The site on this target, a PRC-barrel domain-containing protein from Bacillaceae, poses a problem of mixed chemistry. Aromatic and aliphatic side chains lie among charged groups and exposed backbone, so a binder must cover nonpolar surface without stranding polar atoms. No experiment stands behind the structures or outcomes described here; both are computed predictions.

Target sequence: MGDYIVNQAGAKIYRDINKHQLLNIPVLQSDEEVGVVYEVLSVGSLGLNRDHIITVKKQDQVVAYRLPNDLSGWAEHVQLFSYQGKKVFPSKVEFGNLNNENYAHIY

Starting minibinder: SKLEKLKSELIKALNLFTVLKEEIGISSSDARRLRKIIIKIVRRGKITKSEARFLAKYLKKFAKEEKEFEELAAEMDDEEIYKLVN

Folding the sequences together gives this model.
Amino acid sequence: MGDYIVNQAGAKIYRDINKHQLLNIPVLQSDEEVGVVYEVLSVGSLGLNRDHIITVKKQDQVVAYRLPNDLSGWAEHVQLFSYQGKKVFPSKVEFGNLNNENYAHIY
Amino acid sequence: SKLEKLKSELIKALNLFTVLKEEIGISSSDARRLRKIIIKIVRRGKITKSEARFLAKYLKKFAKEEKEFEELAAEMDDEEIYKLVN
């Protein structure tokens, strides 16, 4: 009974959701600015509260982050398509904040 | 305001456009252009008539896949978008 499991993408997933850092999403300052881009390997849910976790490839590591709640709709859509057999990941995904709302843009 | 409503709806559409790329038939190049136009509108930049037509075209395609945006697409043709933003 370990403190964590390793998911299919290779990230450590802890039973305690709070051990995962919240994904850092920059606020865009101009229309020429690009948000932060990650290579996203998967999106999943963790625990009884349906908290969403993304798994990203970061340099030489695979890391899981918590998603902010305002991206739950996006997370549910991509999970639904993946469940239906659509290959959504791996993909490069840009995250940014515009007008106090987070967005996710799959390249 | 009507402009602020448009901005909020466009950010929501931006999240869903990318998930629905194959369904709406948008290339990666066009998706990047669409993103830039949406960001320009949200940040109160001016857009061209061509950009307004481009946005209106893809909003209509998006609305065919997502019923919650049918009203937006019906209210916001290229001329209305151009006037409202500029």
């Amino acid at each position: 009974m370990g403190d964590y499991i390793v998911n299919q993408a290779g990230a450590k997933i802890y039973r305690d959701i709070n051990k995962h850092q919240l994904l850092n999403i920059p606020v865009l300052q101009s229309d020429e600015e690009v948000g932060v881009v990650y290579e996203v390997l998967s999106v999943g849910s963790l625990g009884l509260n349906r908290d969403h976790i993304i798994t990203v490839k970061k340099q030489d590591q695979v890391v899981a982050y918590r998603l902010p709640n305002d991206l739950s709709g996006w997370a549910e859509h991509v999970q639904l398509f993946s469940y239906q057999g659509k290959k959504v990941f791996p993909s490069k995904v840009e995250f940014g904040n515009l007008n106090n709302e987070n967005y996710a843009h799959i390249y | 305001s009507k402009l602020e409503k448009l901005k909020s709806e466009l950010i929501k559409a931006l999240n869903l456009f990318t998930v629905l790329k194959e369904e709406i038939g948008i290339s990666s190049s066009d998706a990047r252009r669409l993103r830039k136009i949406i960001i320009k509108i949200v940040r109160r930049g001016k857009i061209t008539k061509s950009e307004a037509r481009f946005l209106a075209k893809y909003l209509k395609k998006f609305a065919k896949e997502e019923k919650e945006f049918e009203e937006l697409a019906a209210e916001m043709d290229d001329e209305e978008i151009y006037k409202l933003v500029n």

The minibinder meets the site mainly through its first two helices. Each design applies one or two swaps to the reference, meaning the best binder so far, initially the starting sequence.

## Design 1: L16A and E23D

Binder Leu16 rests on target His77, and binder Glu23 forms a salt bridge with target Lys86. With L16A and E23D, predicted engagement is comparable to the reference. Ala16 makes no lasting contact and binder Val19 loses its backbone hydrogen bond to Lys86, but Asp23 keeps the bridge. The leucine appears dispensable.

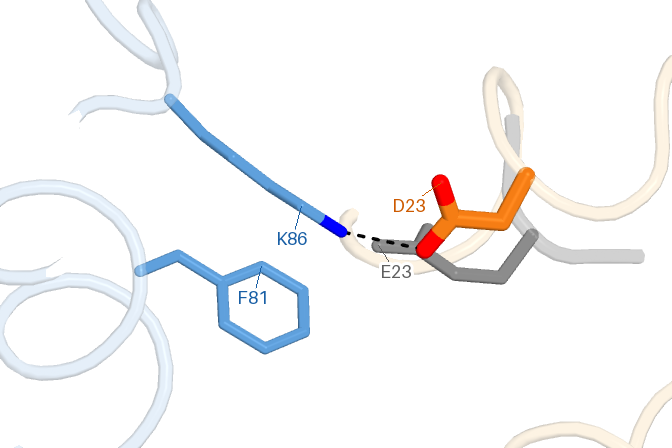
E23D beside target Phe81 and Lys86, with the old side chain gray, the new one orange and target residues blue. Each close-up shows one of several predicted models, with close polar atoms joined by dashes; the description keeps to bonds found in a majority of the models.

## Design 2: T18K and K21P

Binder Thr18 lies against target His105 and Ile106, hydrogen-bonding to the latter's backbone, while binder Lys21 grazes Tyr107. T18K with K21P is predicted to make the binder less potent. No reliable binding geometry emerges. Lysine may crowd the target strand, or proline may distort the first helix.

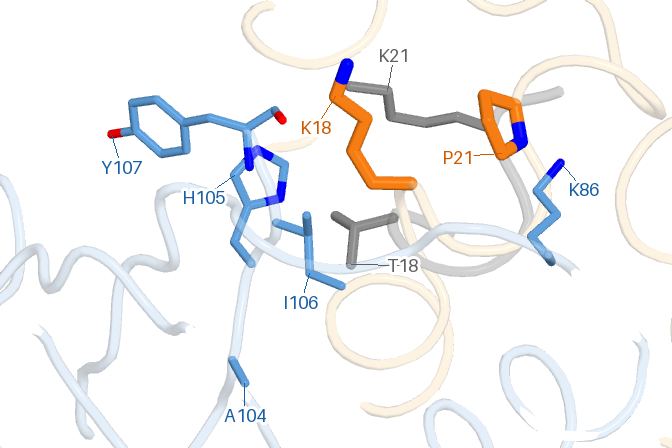
T18K and K21P near target His105, Ile106 and Tyr107.

## Design 3: N15F and E66D

Binder Asn15 contacts target Trp74 and Tyr103 and hydrogen-bonds to the Ala104 backbone; binder Glu66 only brushes His77. The N15F and E66D swaps severely hurt predicted binding, and the complex cannot be modelled with confidence. Phenylalanine, larger and unable to replace the amide's bond, is the likelier cause, though it is not tested alone.

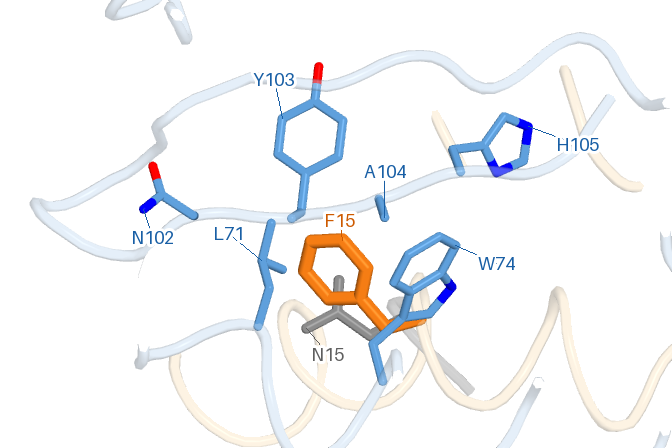
N15F, superimposed on the reference pose, near target Trp74, Tyr103 and Ala104.

## Design 4: R35E

Binder Arg35 forms a salt bridge with target Glu94 and leans on His105. R35E reduces predicted engagement and leaves the binder's placement uncertain. Charge reversal probably turns attraction to Glu94 into repulsion.

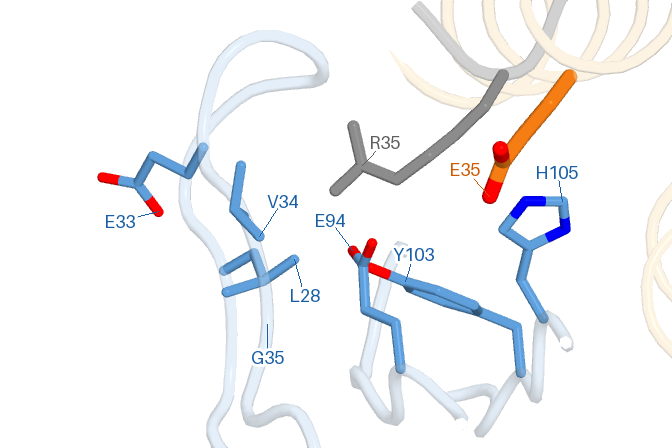
R35E near target Glu33, Glu94 and His105.

## Design 5: E23S and R35N

E23S and R35N replace the binder's salt-bridge partners for target Lys86 and Glu94, respectively. The result is expected to bind less potently, and it finds no dependable pose. Short, neutral side chains can reproduce neither ion pair, but the two losses cannot be weighed separately here.

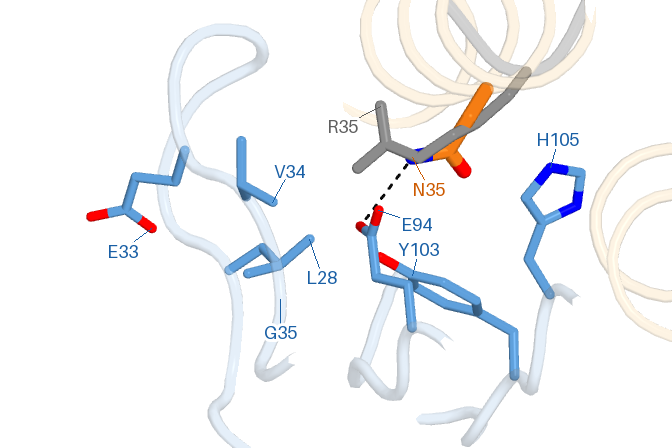
R35N near target Glu94, Tyr103 and His105.

## Design 6: A31G and K36R

On the binder's second helix, Ala31 skims target His105 and Lys36 has no persistent partner. A31G with K36R is neutral for predicted binding. Gly31 and Arg36 remain just as peripheral, which probably explains the tolerance.

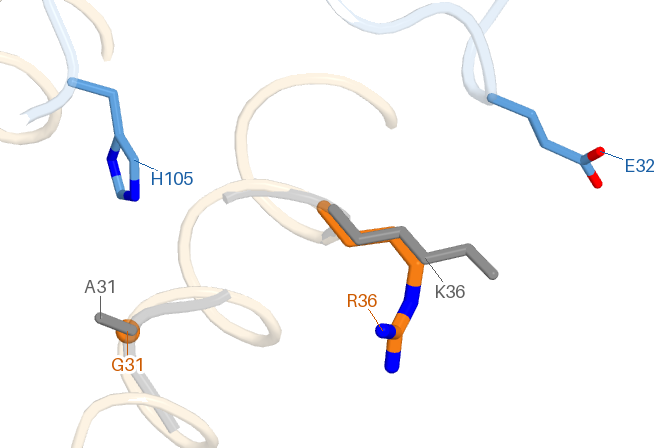
A31G and K36R with target Glu32 and His105.

## Design 7: N15Y and R43P

N15Y replaces the binder amide bonded to the target's Ala104 backbone. R43P replaces an arginine that lies along target Gln29, Ser30 and Asp31 and bonds to the backbone of Leu28 and Gln29. Predicted engagement falls, and no trustworthy arrangement is found. Either an oversized ring or a helix-disrupting proline could be responsible.

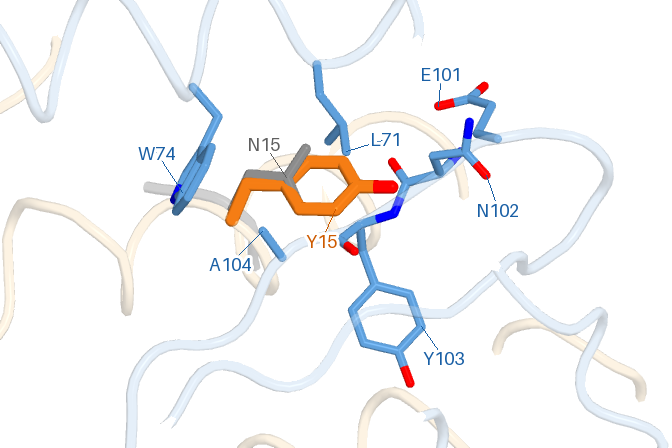
N15Y, overlaid on the reference pose, near target Trp74, Tyr103 and Ala104.

## Design 8: V19D and R35N

Binder Val19 nestles against target Val78 and Phe81, and binder Arg35 pairs with Glu94. V19D with R35N lowers predicted potency, leaving the binding mode unresolved. A carboxylate should be costly to bury on this nonpolar patch, although the removal of Arg35 might itself suffice.

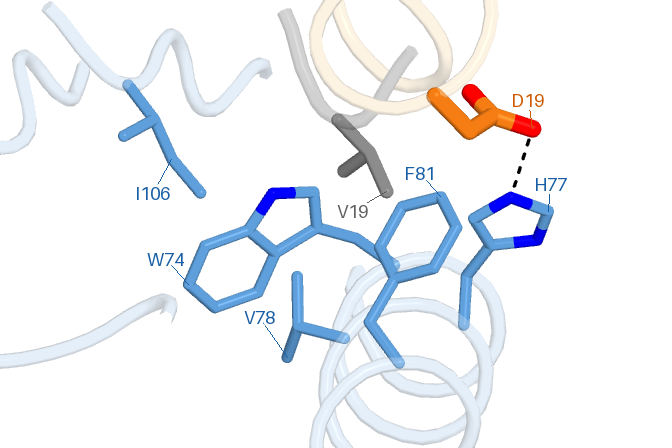
V19D near target Trp74, Val78 and Phe81.

## Design 9: T18S and K40R

Binder Thr18 sits against target His105 and Ile106, whereas binder Lys40 holds no stable contact. T18S with K40R helps predicted binding, and this design becomes the reference.

Ser18 preserves threonine's contacts, including the Ile106 backbone bond, and Arg40 remains unengaged. Elsewhere, binder Asn15 gains a bond to the target's Asn102 backbone, Val19 reaches target His77, and Glu23 meets target Phe81. The first helix may seat more closely, but neither swap can be credited individually.

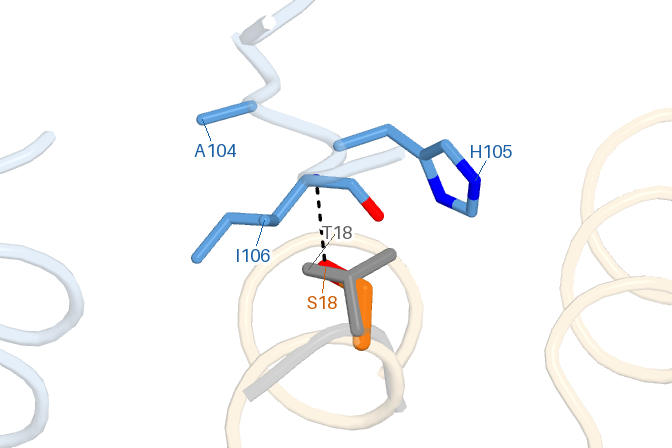
T18S beside target Ala104, His105 and Ile106.

## Design 10: R43L

Binder Arg43 now hydrogen-bonds to the backbone of target Leu28, Gln29 and Glu32, and touches Leu28 and Ser30. R43L greatly improves predicted engagement and is carried forward.

Leu43 fits against target Gln29, Ser30 and Leu98. Binder Ile39 and Arg40 both reach target Asp31, Arg40 through a salt bridge. The gain comes despite losing arginine's hydrogen bonds, along with the binder's Ser8 bond to Glu101, Asn15 bond to Asn102 and Val19 contact with His77. A compact hydrophobe plausibly covers Leu98 at little desolvation cost and lets the second helix settle against the target loop.

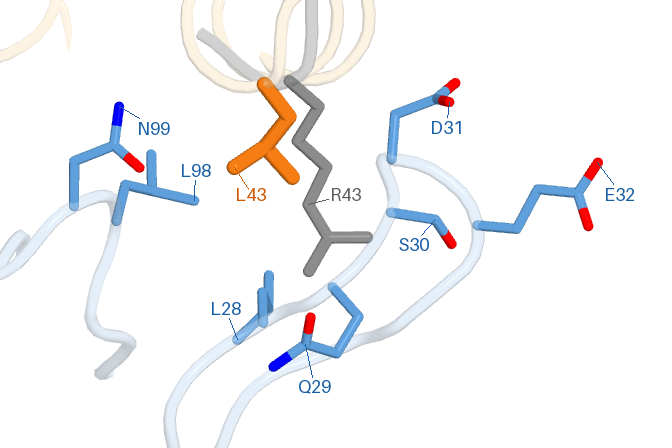
R43L among target Gln29, Ser30, Asp31 and Leu98.

## Design 11: L14W and K21Y

Binder Leu14 rests on target Tyr103, and binder Lys21 now bonds to the Tyr107 backbone. L14W with K21Y is predicted to render the binder less potent.

Trp14 keeps Tyr103 and adds packing and a hydrogen bond with His105, while Tyr21 disengages. Binder Glu4 and Ser8 gain bonds to target Asn99 and Glu101, but the second helix loses contacts with His105, Asp31 and Asn99. The indole may displace binder Arg35 from His105, or the missing lysine may account for the decline.

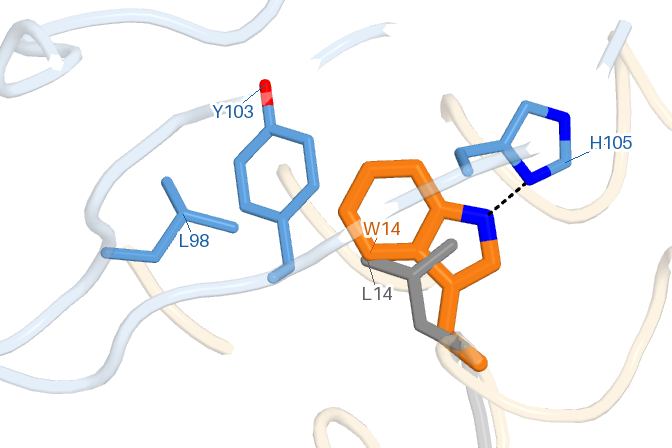
L14W near target Leu98, Tyr103 and His105.

## Design 12: K21F

K21F alone replaces the binder lysine bonded to the target's Tyr107 backbone. The change hurts predicted binding. Phe21 merely grazes Ile106 and Tyr107. Binder Val42 trades its Leu98 contact and Asn99 hydrogen bond for packing on Asn99, and small gains at target Glu101 and Val78 evidently do not compensate. As with tyrosine, the ring seems a poor substitute for a flexible amine.

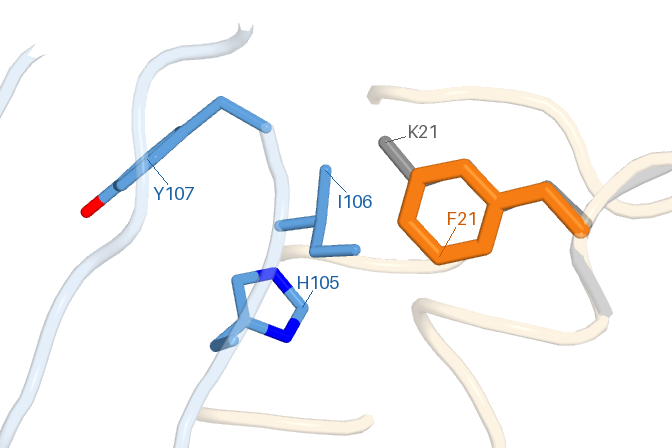
K21F near target His105, Ile106 and Tyr107.

## Design 13: N15W and L16S

Binder Asn15 lies against target Trp74 and Tyr103, bonded to Ala104, and binder Leu16 covers His77. N15W with L16S sharply reduces predicted engagement.

Trp15 touches Gly73 and Trp74, giving up Tyr103 and the backbone bond. Ser16 scarcely reaches His77, and binder Val42 leaves target Leu98. Because alanine is tolerated at position 16, and every design with an aromatic at 15 fares worse, tryptophan is the stronger suspect.

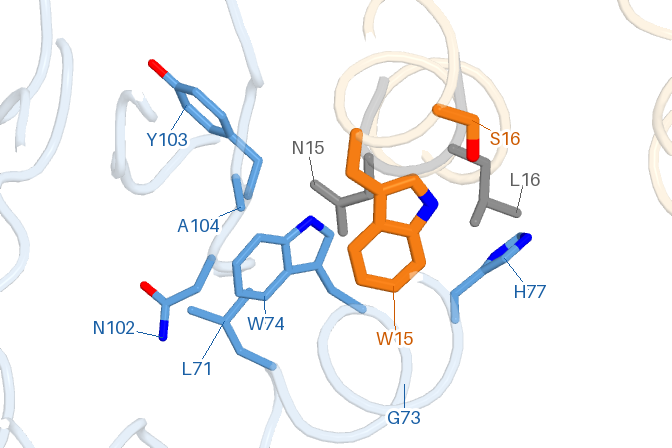
N15W and L16S near target Gly73, Trp74, His77 and Tyr103.

## Design 14: E22D

Binder Glu22 has no regular partner on the target. E22D is expected to leave the binder about equally potent. Asp22 brushes target Lys86 and binder Val19 regains contact with Val78, adjustments apparently too minor to matter. The reference is unchanged.

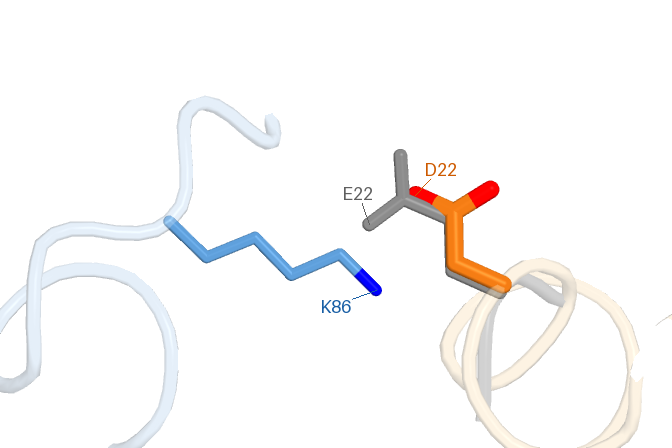
E22D near target Lys86.

## Design 15: L20M and I26A

Binder Leu20 lies on target Phe81, while Ile26, in a binder loop, makes no sustained target contact. L20M with I26A helps predicted binding, and both swaps enter the reference.

Met20 stays on Phe81 and Ala26 remains uninvolved. Binder Ser8 recovers its bond to target Glu101, and Val19 its contact with Val78. Flexible methionine may adapt better to the ring, or alanine may relax the loop; the contacts do not settle which.

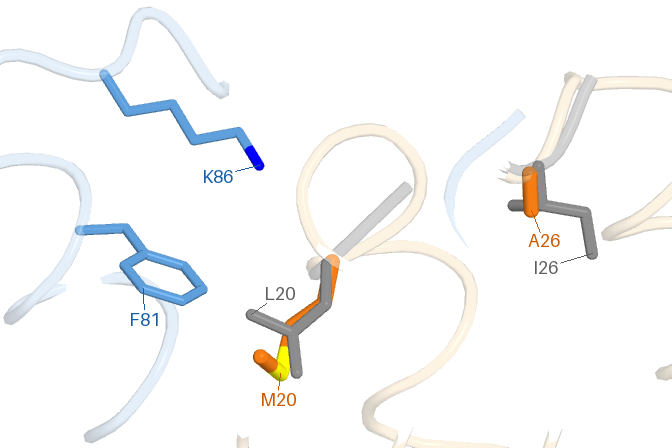
L20M and I26A with target Phe81 and Lys86.

## Design 16: E23Q and K36M

Binder Glu23 pairs with target Lys86, and binder Lys36 now touches Asp31 and pairs with Glu32. After E23Q and K36M, predicted engagement is comparable to the reference, which is retained.

Gln23 rests on Phe81, and Met36 only skims Asp31. Binder Val19 gains contact with His77, while Arg35 loses a bond to the target's Glu33 backbone. Both salt bridges disappear, suggesting that they contribute little or that the new packing offsets them.

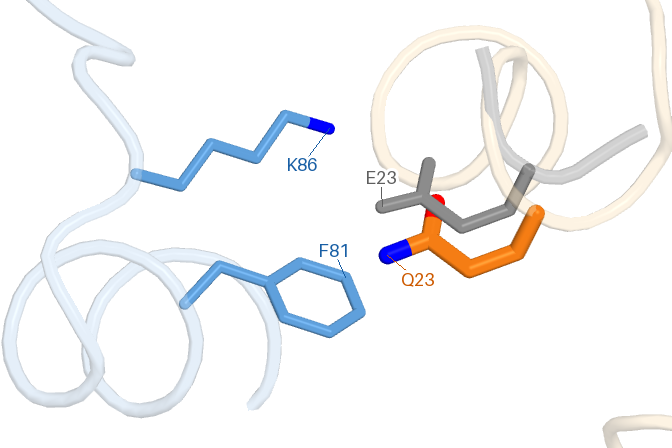
E23Q beside target Phe81 and Lys86.

## What the predictions favor

Design 15 is the best overall, carrying T18S, L20M, I26A, K40R and R43L. Its interface is modelled confidently, and it is predicted to bind far better than the starting minibinder.

Final minibinder: SKLEKLKSELIKALNLFSVMKEEIGASSSDARRLRKIIIRIVLRGKITKSEARFLAKYLKKFAKEEKEFEELAAEMDDEEIYKLVN

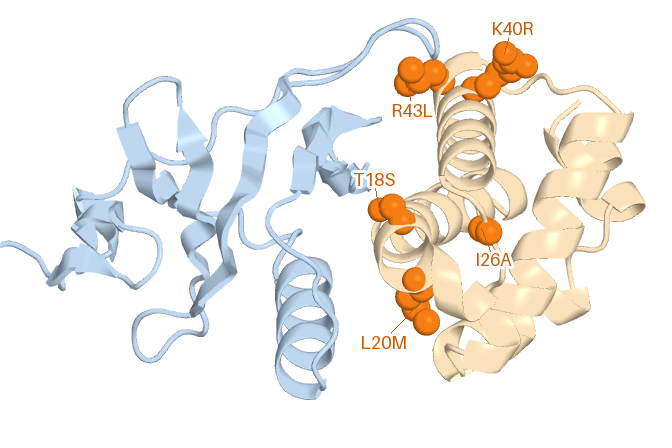
The whole final complex, with the target pale blue, the binder pale orange and side chains that differ from the start as orange spheres.

Along the binder's first helix, the predictions favor small polar side chains that bond to the target's strand backbone: Asn15 to Ala104 and Ser18 to Ile106. Nonaromatic hydrophobes surround them, with Ile11 on target Leu98, Leu14 on Tyr103, Val19 on Val78 and Phe81, and Met20 on Phe81. Lysine is preferred to aromatics at binder position 21, although it holds no steady contact in the final model.

On the second helix, the clearest predicted gain comes from leucine at binder position 43, which joins Ile39 on target Leu98. Positive charge suits the acidic surroundings, with binder Arg35 facing target Glu94 and Arg40 facing Asp31. Binder positions 16, 22, 23, 31 and 36 appear more forgiving.

The predictions argue against an acid at binder position 35 and against aromatics at 15 or 21. With less certainty, since these swaps occur only in pairs, they also disfavor tryptophan at 14, lysine at 18, aspartate at 19, asparagine at 35 and proline in either interface helix.